Reshaping a nanobody against a sugar transporter subunit

The target is subunit IIB of a PTS sugar transporter from Actinomycetota, or possibly one domain of it. The site combines helix, strand and loop, with both charged and nonpolar side chains.

Target sequence: MKIIAVCGMGIGTSVLLKMNAEKVLETLGVSAEVQAADISKAKVDGPSADIILTTPELVYQLEKMPGKIVAIDHVFDLVEIREKLSAALS

Starting nanobody: QVQLVESGGGLVQAGDSLRLSCAASGRTRSVLAYAWFRQAPGKEREFVAAITSVRGSTYYADSVRGRFTISKDNAKNTVNLRMNSLKSEDTAIYYCAASLTLNLRLISEASFYDYWGQGTQVTVSS

Predicted starting complex, target first:
């Protein structure tokens, strides 16, 4: 399973989103590869991803990707990330 | 958690119009898509229409295209289905549904939706 983490506030914040997603996936017992990306790389690599974990302002640019789109309002909120990733994995 | 409550169903004559409303409450900011499905007795739930939260793009089943209109009222936090030129085959229980994820390829599939309302009955007599 492949997940792309892309935040509208830049690659540094995408890395934070990736790290928090990895913490959540560990607690869920789910094995997945999480890659941090900026929007340009997410558009190139997105066709190969099962889930795109992003922020609300980027959803429009990514909505046609073949994987599921998840929008995270607060990248530090592990409760939010868990809720929305669980919905995507079900 | 998202709660959905449908209203506006009833008995109408063929050719009439009817407007269904779905009141959304709870963590509605997290919803990326809303849809209407319907289920006639003895049949599986059938996709009717969907609307995306961010862009407001709309999608329709072929059987209702041109007759039904889905819309979202952000001020009232409601999703509406205006049904024109109703036919007897439109008789069903209509359900509102919501998804926390977005996938345009799956938007017409019932299994894509995370939250469901209780349904509202629409009966179209000839």
């Amino acid at each position: 399973m492949k997940i792309i983490a892309v935040c509208g506030m830049g690659i540094g914040t995408s890395v934070l989103l990736k790290m928090n997603a990895e913490k959540v996936l560990e607690t869920l017992g789910v094995s997945a590869e999480v890659q941090a990306a900026d929007i340009s790389k997410a558009k190139v690599d997105g066709p190969s991803a099962d889930i795109i974990l992003t922020t609300p302002e980027l959803v429009y640019q990514l909505e046609k990707m073949p994987g599921k789109i998840v929008a995270i309002d607060h990248v530090f909120d592990l409760v939010e990330i868990r809720e929305k990733l669980s919905a995507a994995l079900s | 958690q998202v709660q959905l409550v449908e209203s506006g169903g009833g008995l109408v004559q063929a050719g009439d119009s009817l407007r269904l409303s779905c009141a959304a409450s709870g963590r509605t900011r997290s919803v990326l898509a809303y849809a209407w499905f319907r289920q006639a007795p003895g049949k599986e739930r059938e996709f009717v229409a969907a609307i995306t939260s961010v862009r407001g793009s709309t999608y329709y089943a072929d059987s209702v295209r041109g007759r039904f209109t889905i819309s979202k009222d952000n001020a009232k936090n409601t999703v509406n289905l205006r049904m024109n030129s109703l036919k007897s085959e439109d008789t069903a229980i209509y359900y509102c549904a919501a998804s926390l994820t977005l996938n345009l390829r799956l938007i017409s599939e019932a299994s894509f939706y995370d939250y469901w309302g209780q349904g509202t009955q629409v009966t179209v007599s000839s």

All structures here are computed, and so is every verdict on whether binding rises, falls or holds. Numbering is sequential along each chain, not by an antibody scheme. Changed residues always belong to the binder, and each mutant is compared with the parent, the best design so far.

Q: The binder's L32 rests on the target's A71, R55 contacts its Y60 and forms a salt bridge with E63, and D114 grazes A87. What does L32Q+R55K+D114E do?

A: It is far inferior by the score and is dropped. No reliable pose emerges, so contacts cannot show which change is responsible.

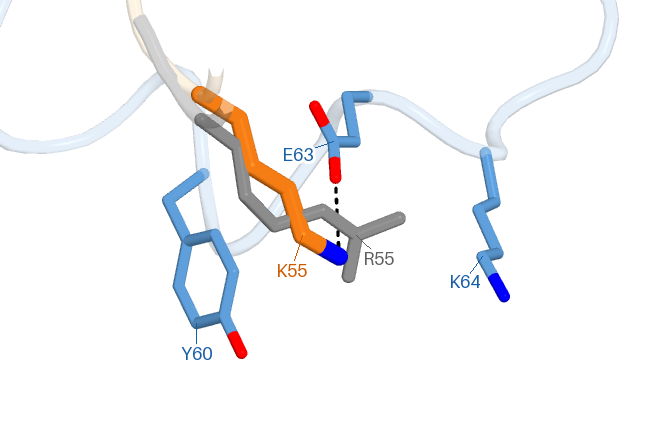
R55K near target Y60, E63 and K64, with the old side chain gray, the new one orange and target residues blue. Each close-up shows one of several predicted models, with close polar atoms joined by dashes; some don't hold up in repeat predictions, and the text doesn't count them.

Q: In CDR3, L100 lies against target E83 and A87, while N103 hydrogen-bonds to the backbone of P66 and G67 and touches K68. How does L100I+N103Q fare?

A: Predicted affinity rises, and this mutant becomes the parent. I100 keeps only A87. Q103 retains the P66 bond and lies along G67 and K68. Glutamine's extra length may suit this loop, though either change could account for the gain.

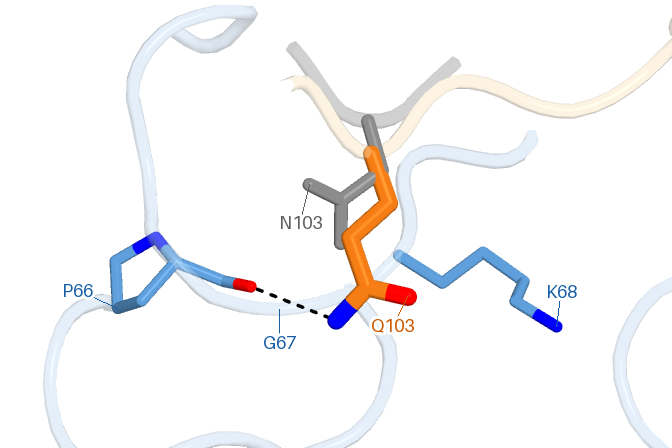
N103Q beside target P66, G67 and K68.

Q: S30 hydrogen-bonds to target K84, V54 sits on V59 and Y60, and Q103 bonds to P66. What follows from S30Y+V54Y+Q103N?

A: The mutant is predicted to bind much more weakly, and the parent stays. Y30 touches target D73 and K84 without the hydrogen bond, Y54 leaves Y60 for P56, and N103 keeps only K68. The large rings may displace the binder, whose R55 also loses its salt bridge.

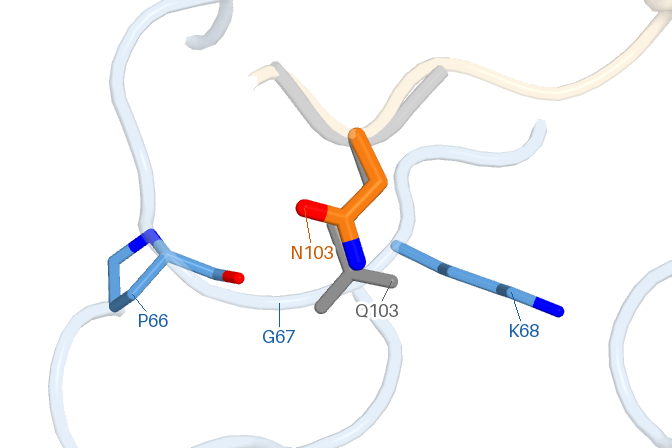
Q103N with target P66, G67 and K68.

Q: L32 brushes target I69 and A71. L102 leans on E63 and makes a backbone-to-backbone hydrogen bond with I69. What about L32I+L102R?

A: Predicted affinity falls steeply, so the mutant is discarded. Its placement is uncertain, but a long, charged arginine may fit poorly where the two backbones meet.

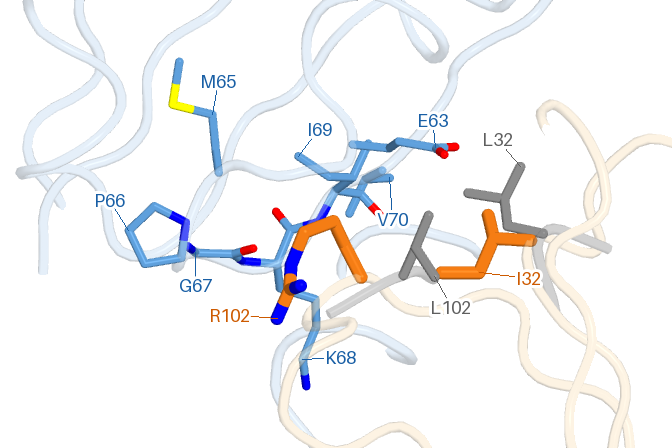
L32I+L102R laid onto the parent's pose, with target E63 and M65 through V70.

Q: R27 forms a salt bridge with target E83, R55 engages Y60, E63 and K64, and L104 rests on K64. How does R27N+R55P+L104I compare?

A: It is inferior by the score and is not kept. N27 has no lasting contact, P55 touches only Y60, and I104 just reaches E63. Losing both arginine salt bridges is a plausible cause.

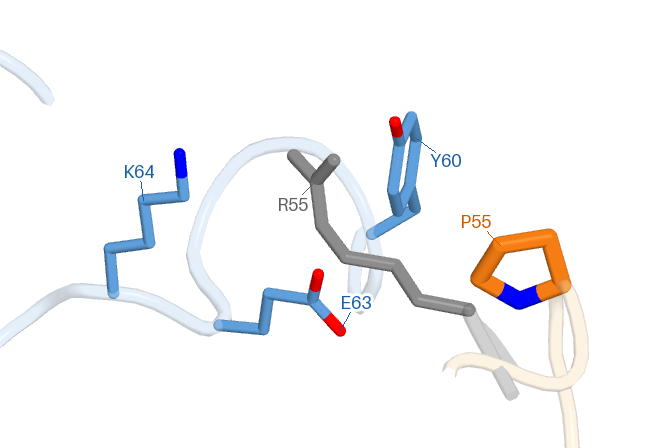
R55P near target Y60, E63 and K64.

Q: R29 pairs with target D73, L32 skims I69 and A71, and L102 meets E63 and I69. What happens with R29K+L32E+L102I?

A: Much weaker binding is predicted, and the parent stands. There is no dependable pose to inspect, although a glutamate at 32 seems ill suited to the target's nonpolar I69 and A71.

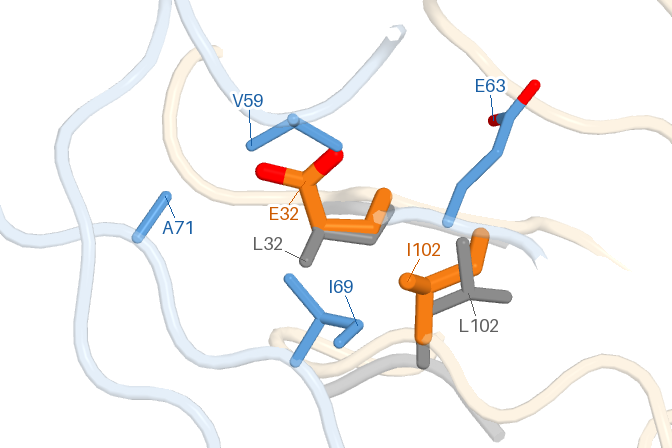
L32E+L102I with target V59, E63, I69 and A71.

Q: S57 and R105 lightly touch target E63 and P66, respectively, while L102 bonds to the I69 backbone. What does S57I+L102S+R105N do?

A: Predicted affinity drops sharply, and the changes are abandoned. The model cannot place the binder with confidence. Serine could still make the backbone bond, so the loss of leucine's side chain may matter.

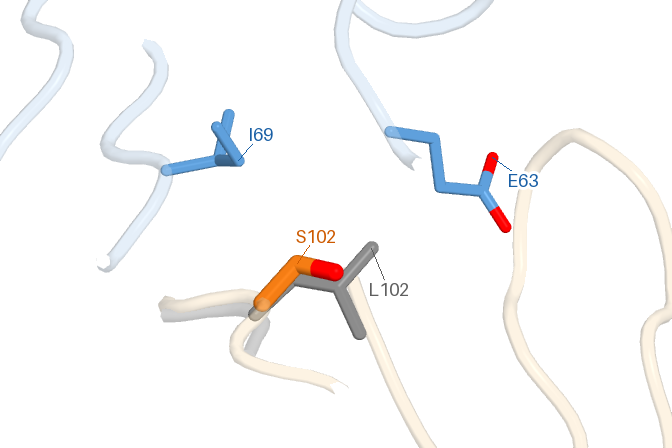
L102S beside target E63 and I69.

Q: T52 grazes target E63, the residue that L102 leans on. What is the effect of T52P+L102A?

A: This mutant is far inferior by the score, lacks a trustworthy pose and is dropped. Alanine removes most of leucine's bulk, while proline may distort CDR2.

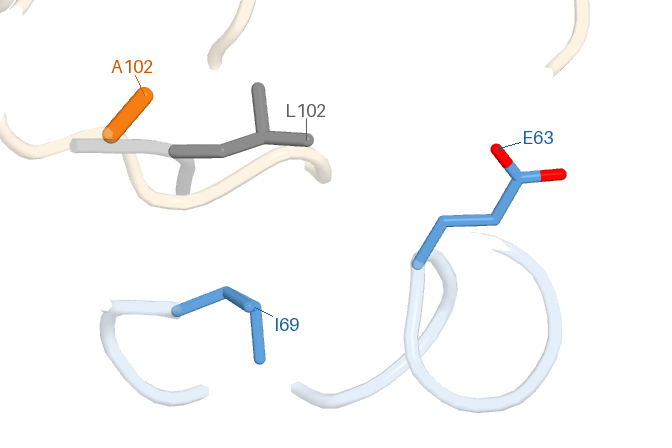
L102A beside target E63 and I69.

Q: V54 contacts target V59 and Y60, S111 has no regular partner, and D114 brushes A87. How does V54A+S111G+D114N fare?

A: It is predicted to bind more tightly and becomes the parent. All three positions keep much the same contacts, but their surroundings shift. The binder's T52 and the backbone of its R55 now hydrogen-bond to target E63, while the R55 salt bridge disappears. The smaller alanine may let CDR2 settle against the helix, though the other changes could contribute.

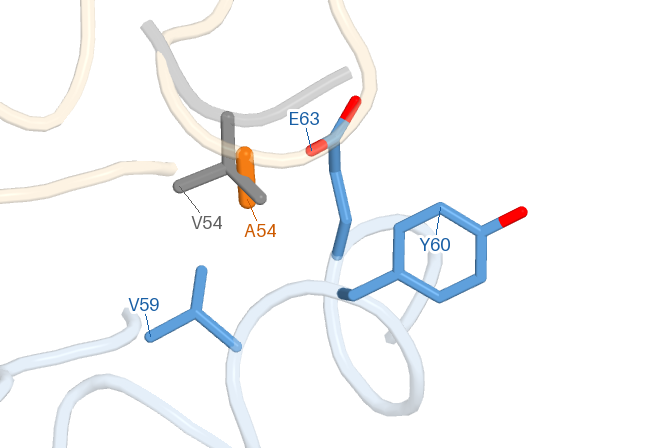
V54A with target V59, Y60 and E63.

Q: Q103 follows the target from P66 to K68, L104 rests on E63 and K64, and R105 skims P66. What comes of Q103N+L104D+R105N?

A: Predicted affinity falls a long way, so the parent is retained. N103 keeps the P66 bond but loses G67. D104 gains a salt bridge with target K64, yet sits near the equally negative E63. Repulsion and lost nonpolar contact probably outweigh the new pairing.

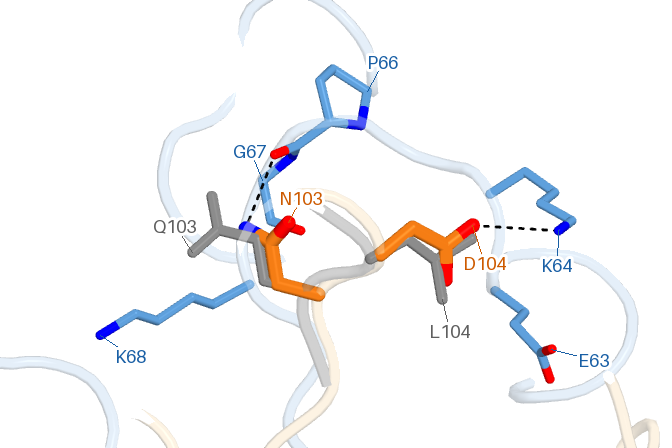
Q103N+L104D with target E63, K64, P66, G67 and K68.

Q: S30 hydrogen-bonds to target K84, T52 does so to E63, and L104 covers E63 and K64. What about S30D+T52V+L104V?

A: The mutant is predicted to bind far more weakly and is set aside. D30 pairs with target K84 but approaches the acidic D73 and E80. V52 and V104 hardly reach E63. Valine resembles threonine in shape but lacks its bonding hydroxyl, which may add to the cost.

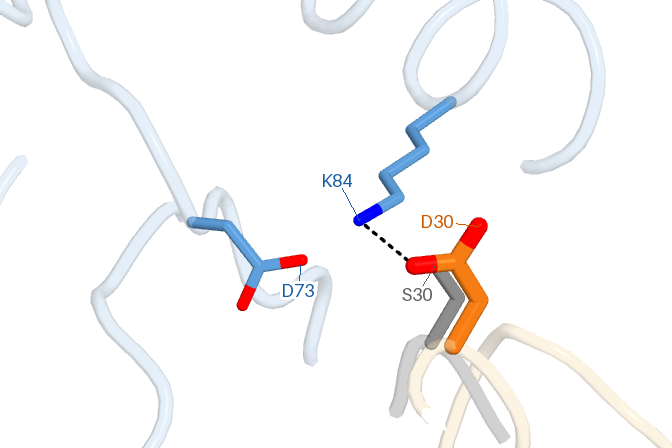
S30D near target D73 and K84.

Q: S30 bonds to target K84, and L102 lies against E63 and I69. How does S30I+L102I compare?

A: It is far inferior by the score and is not adopted. I30 loses the hydrogen bond and only brushes target D73 and K84. I102 preserves leucine's contacts, but the binder's S57 and L104 lose their hold on E63. The missing hydroxyl or isoleucine's different branching could be responsible.

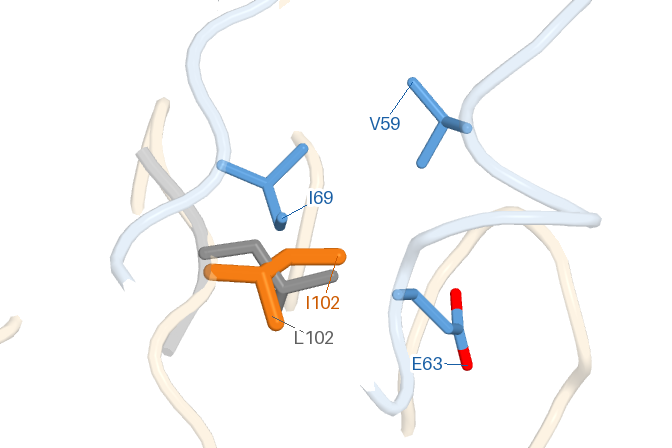
L102I with target V59, E63 and I69.

Q: L106, I107 and S108 in CDR3 make no persistent contact with the target. What does L106E+I107L+S108N do?

A: Predicted affinity rises, making this the new parent. The new residues also stay clear of the target, so contacts do not explain the gain. An effect on loop shape is possible.

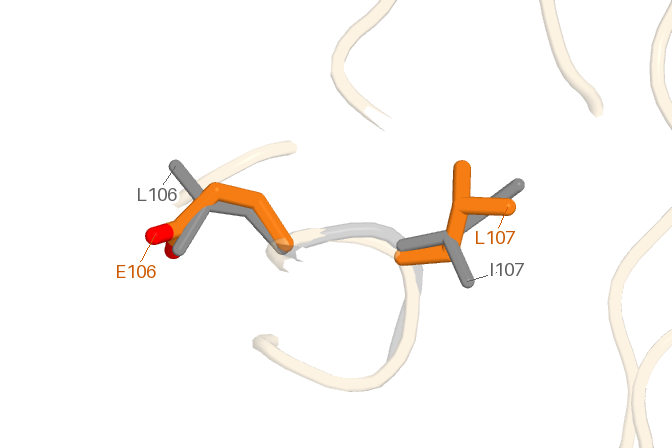
L106E+I107L, with no target residue near enough to draw.

Q: A54 sits on target V59 and Y60, and S57 hydrogen-bonds to E63. What follows from A54V+S57Y?

A: Weaker binding is predicted, and the parent remains. V54 keeps alanine's partners, while Y57 lies on target E63 and K64. The binder's R55 regains its salt bridge, but the hydrogen bonds to E63 from positions 52 and 57 and the R55 backbone vanish. That network appears to be worth more than the charge pair.

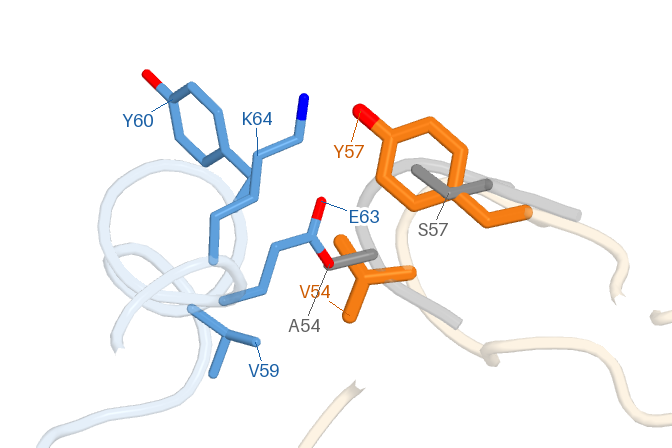
A54V+S57Y with target V59, Y60, E63 and K64.

Q: R29 now has no stable partner, A54 touches target V59 and Y60, and Q103 bonds to P66. How does R29S+A54S+Q103P fare?

A: Predicted affinity falls heavily, and the mutant is dropped. No convincing pose is found. Proline cannot donate a hydrogen bond and may bend CDR3, but the cause remains open.

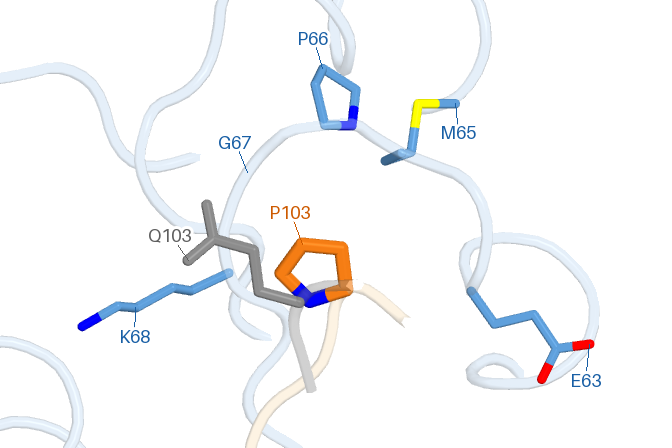
Q103P with target E63 and M65 through K68.

Q: L102 contacts target E63 and I69, Q103 runs from P66 to K68, and F112 grazes K68. What happens with L102M+Q103W+F112W?

A: It is far inferior by the score, leaving the parent in place. M102 and W103 keep the old contacts, and W112 settles on target K68 and A88. The binder's T101 loses K68 and its L104 loses E63, perhaps through crowding, but the contacts hardly explain so large a drop.

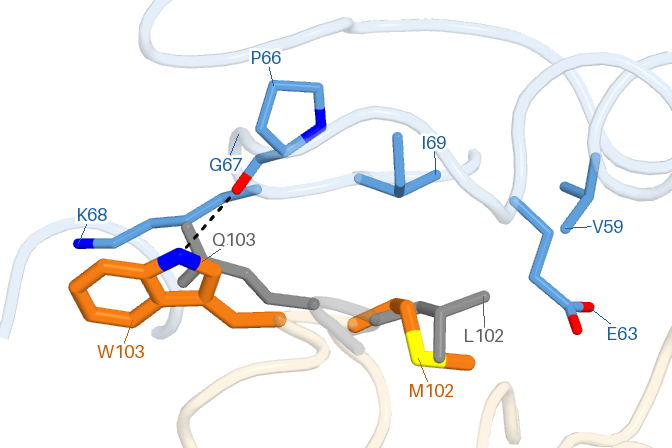
L102M+Q103W with target V59, E63 and P66 through I69.

Q: I100 rests on target A87, and L102 on E63 and I69. What is the effect of I100V+L102I?

A: The mutant is predicted to bind much more weakly and is discarded. The shorter V100 only skims target I69 and A87. I102 keeps leucine's contacts, yet the binder's S57 and R55 backbone lose their bonds to E63. Small shape changes in CDR3 may thus disturb CDR2.

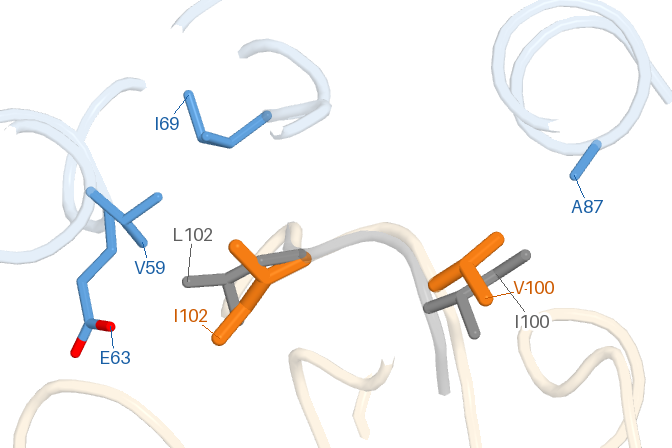
I100V+L102I with target V59, E63, I69 and A87.

Q: T52 bonds to target E63, A54 touches V59 and Y60, and R55 engages Y60 and E63. How does T52L+A54W+R55S compare?

A: Predicted affinity falls, so the parent is kept. L52 scarcely touches target E63, and W54 trades Y60 for P56. S55 bonds to E63 but gives up Y60, and the binder's S57 loses its bond. The bulkier residues probably unseat CDR2.

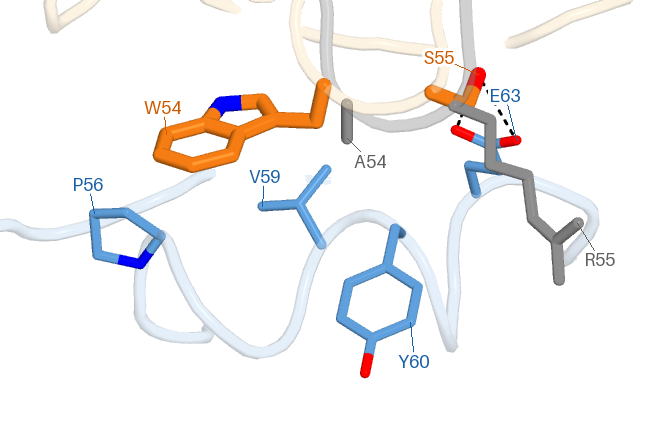
A54W+R55S with target P56, V59, Y60 and E63.

Q: R27 pairs with target E83 close to K84, S30 bonds to K84, and I100 rests on A87. What does R27N+S30R+I100P do?

A: Far weaker binding is predicted, and the changes are not kept. N27 and P100 have no lasting contacts, R30 only brushes target K84, and the binder's T101 loses A88. The likely cause is the combined loss of a salt bridge, a hydrogen bond and nonpolar contact along this helix.

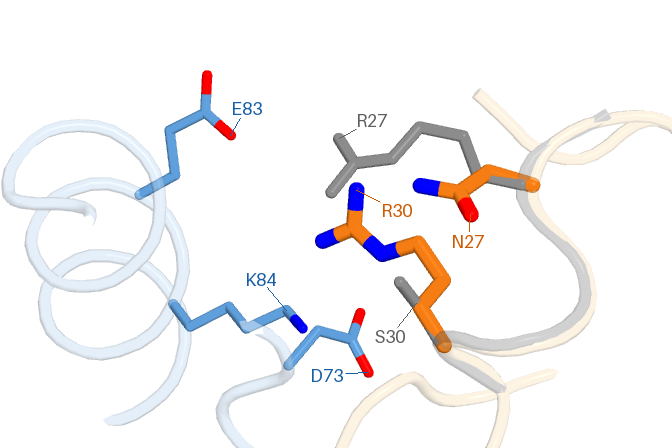
R27N+S30R near target D73, E83 and K84.

The best design overall carries V54A+L100I+N103Q+L106E+I107L+S108N+S111G+D114N. It is far superior to the start by the score, and its interface is modelled with confidence.

Final nanobody: QVQLVESGGGLVQAGDSLRLSCAASGRTRSVLAYAWFRQAPGKEREFVAAITSARGSTYYADSVRGRFTISKDNAKNTVNLRMNSLKSEDTAIYYCAASITLQLRELNEAGFYNYWGQGTQVTVSS

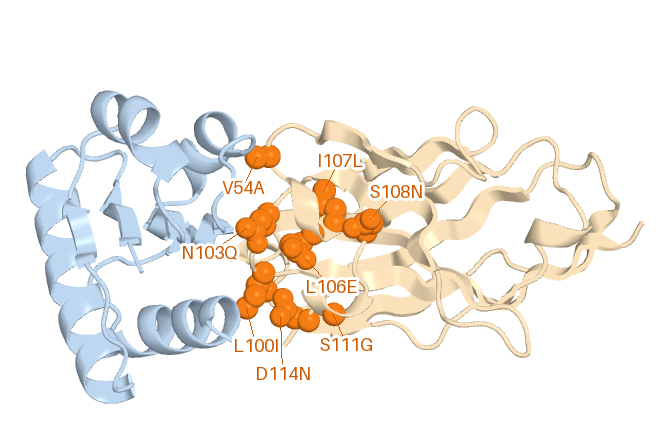
The final complex, with the target pale blue, the binder pale orange and side chains that differ from the start as orange spheres.

Because changes always came in groups, preferences at single positions are inferences. In CDR3, the predictions favor leucine at 102, lying on target E63 and I69 and bonding to the I69 backbone. Every mutant replacing it does much worse, even with isoleucine or methionine. Around it they favor I100 on target A87, T101 on K68 and A88, Q103 along P66 to K68, and L104 on E63 and K64.

In CDR2, the predictions favor small hydroxyl side chains at 52 and 57 that bond to target E63, alanine at 54 against V59 and Y60, and R55 spanning Y60 and E63. In CDR1, they favor R27 paired with target E83, S30 bonded to K84, and the nonpolar L32 on I69 and A71.

They disfavor bulky residues at 30, 54 and 57, prolines in the contacting loops, and aspartate at 30 or 104, where the target's lysines have acidic neighbors.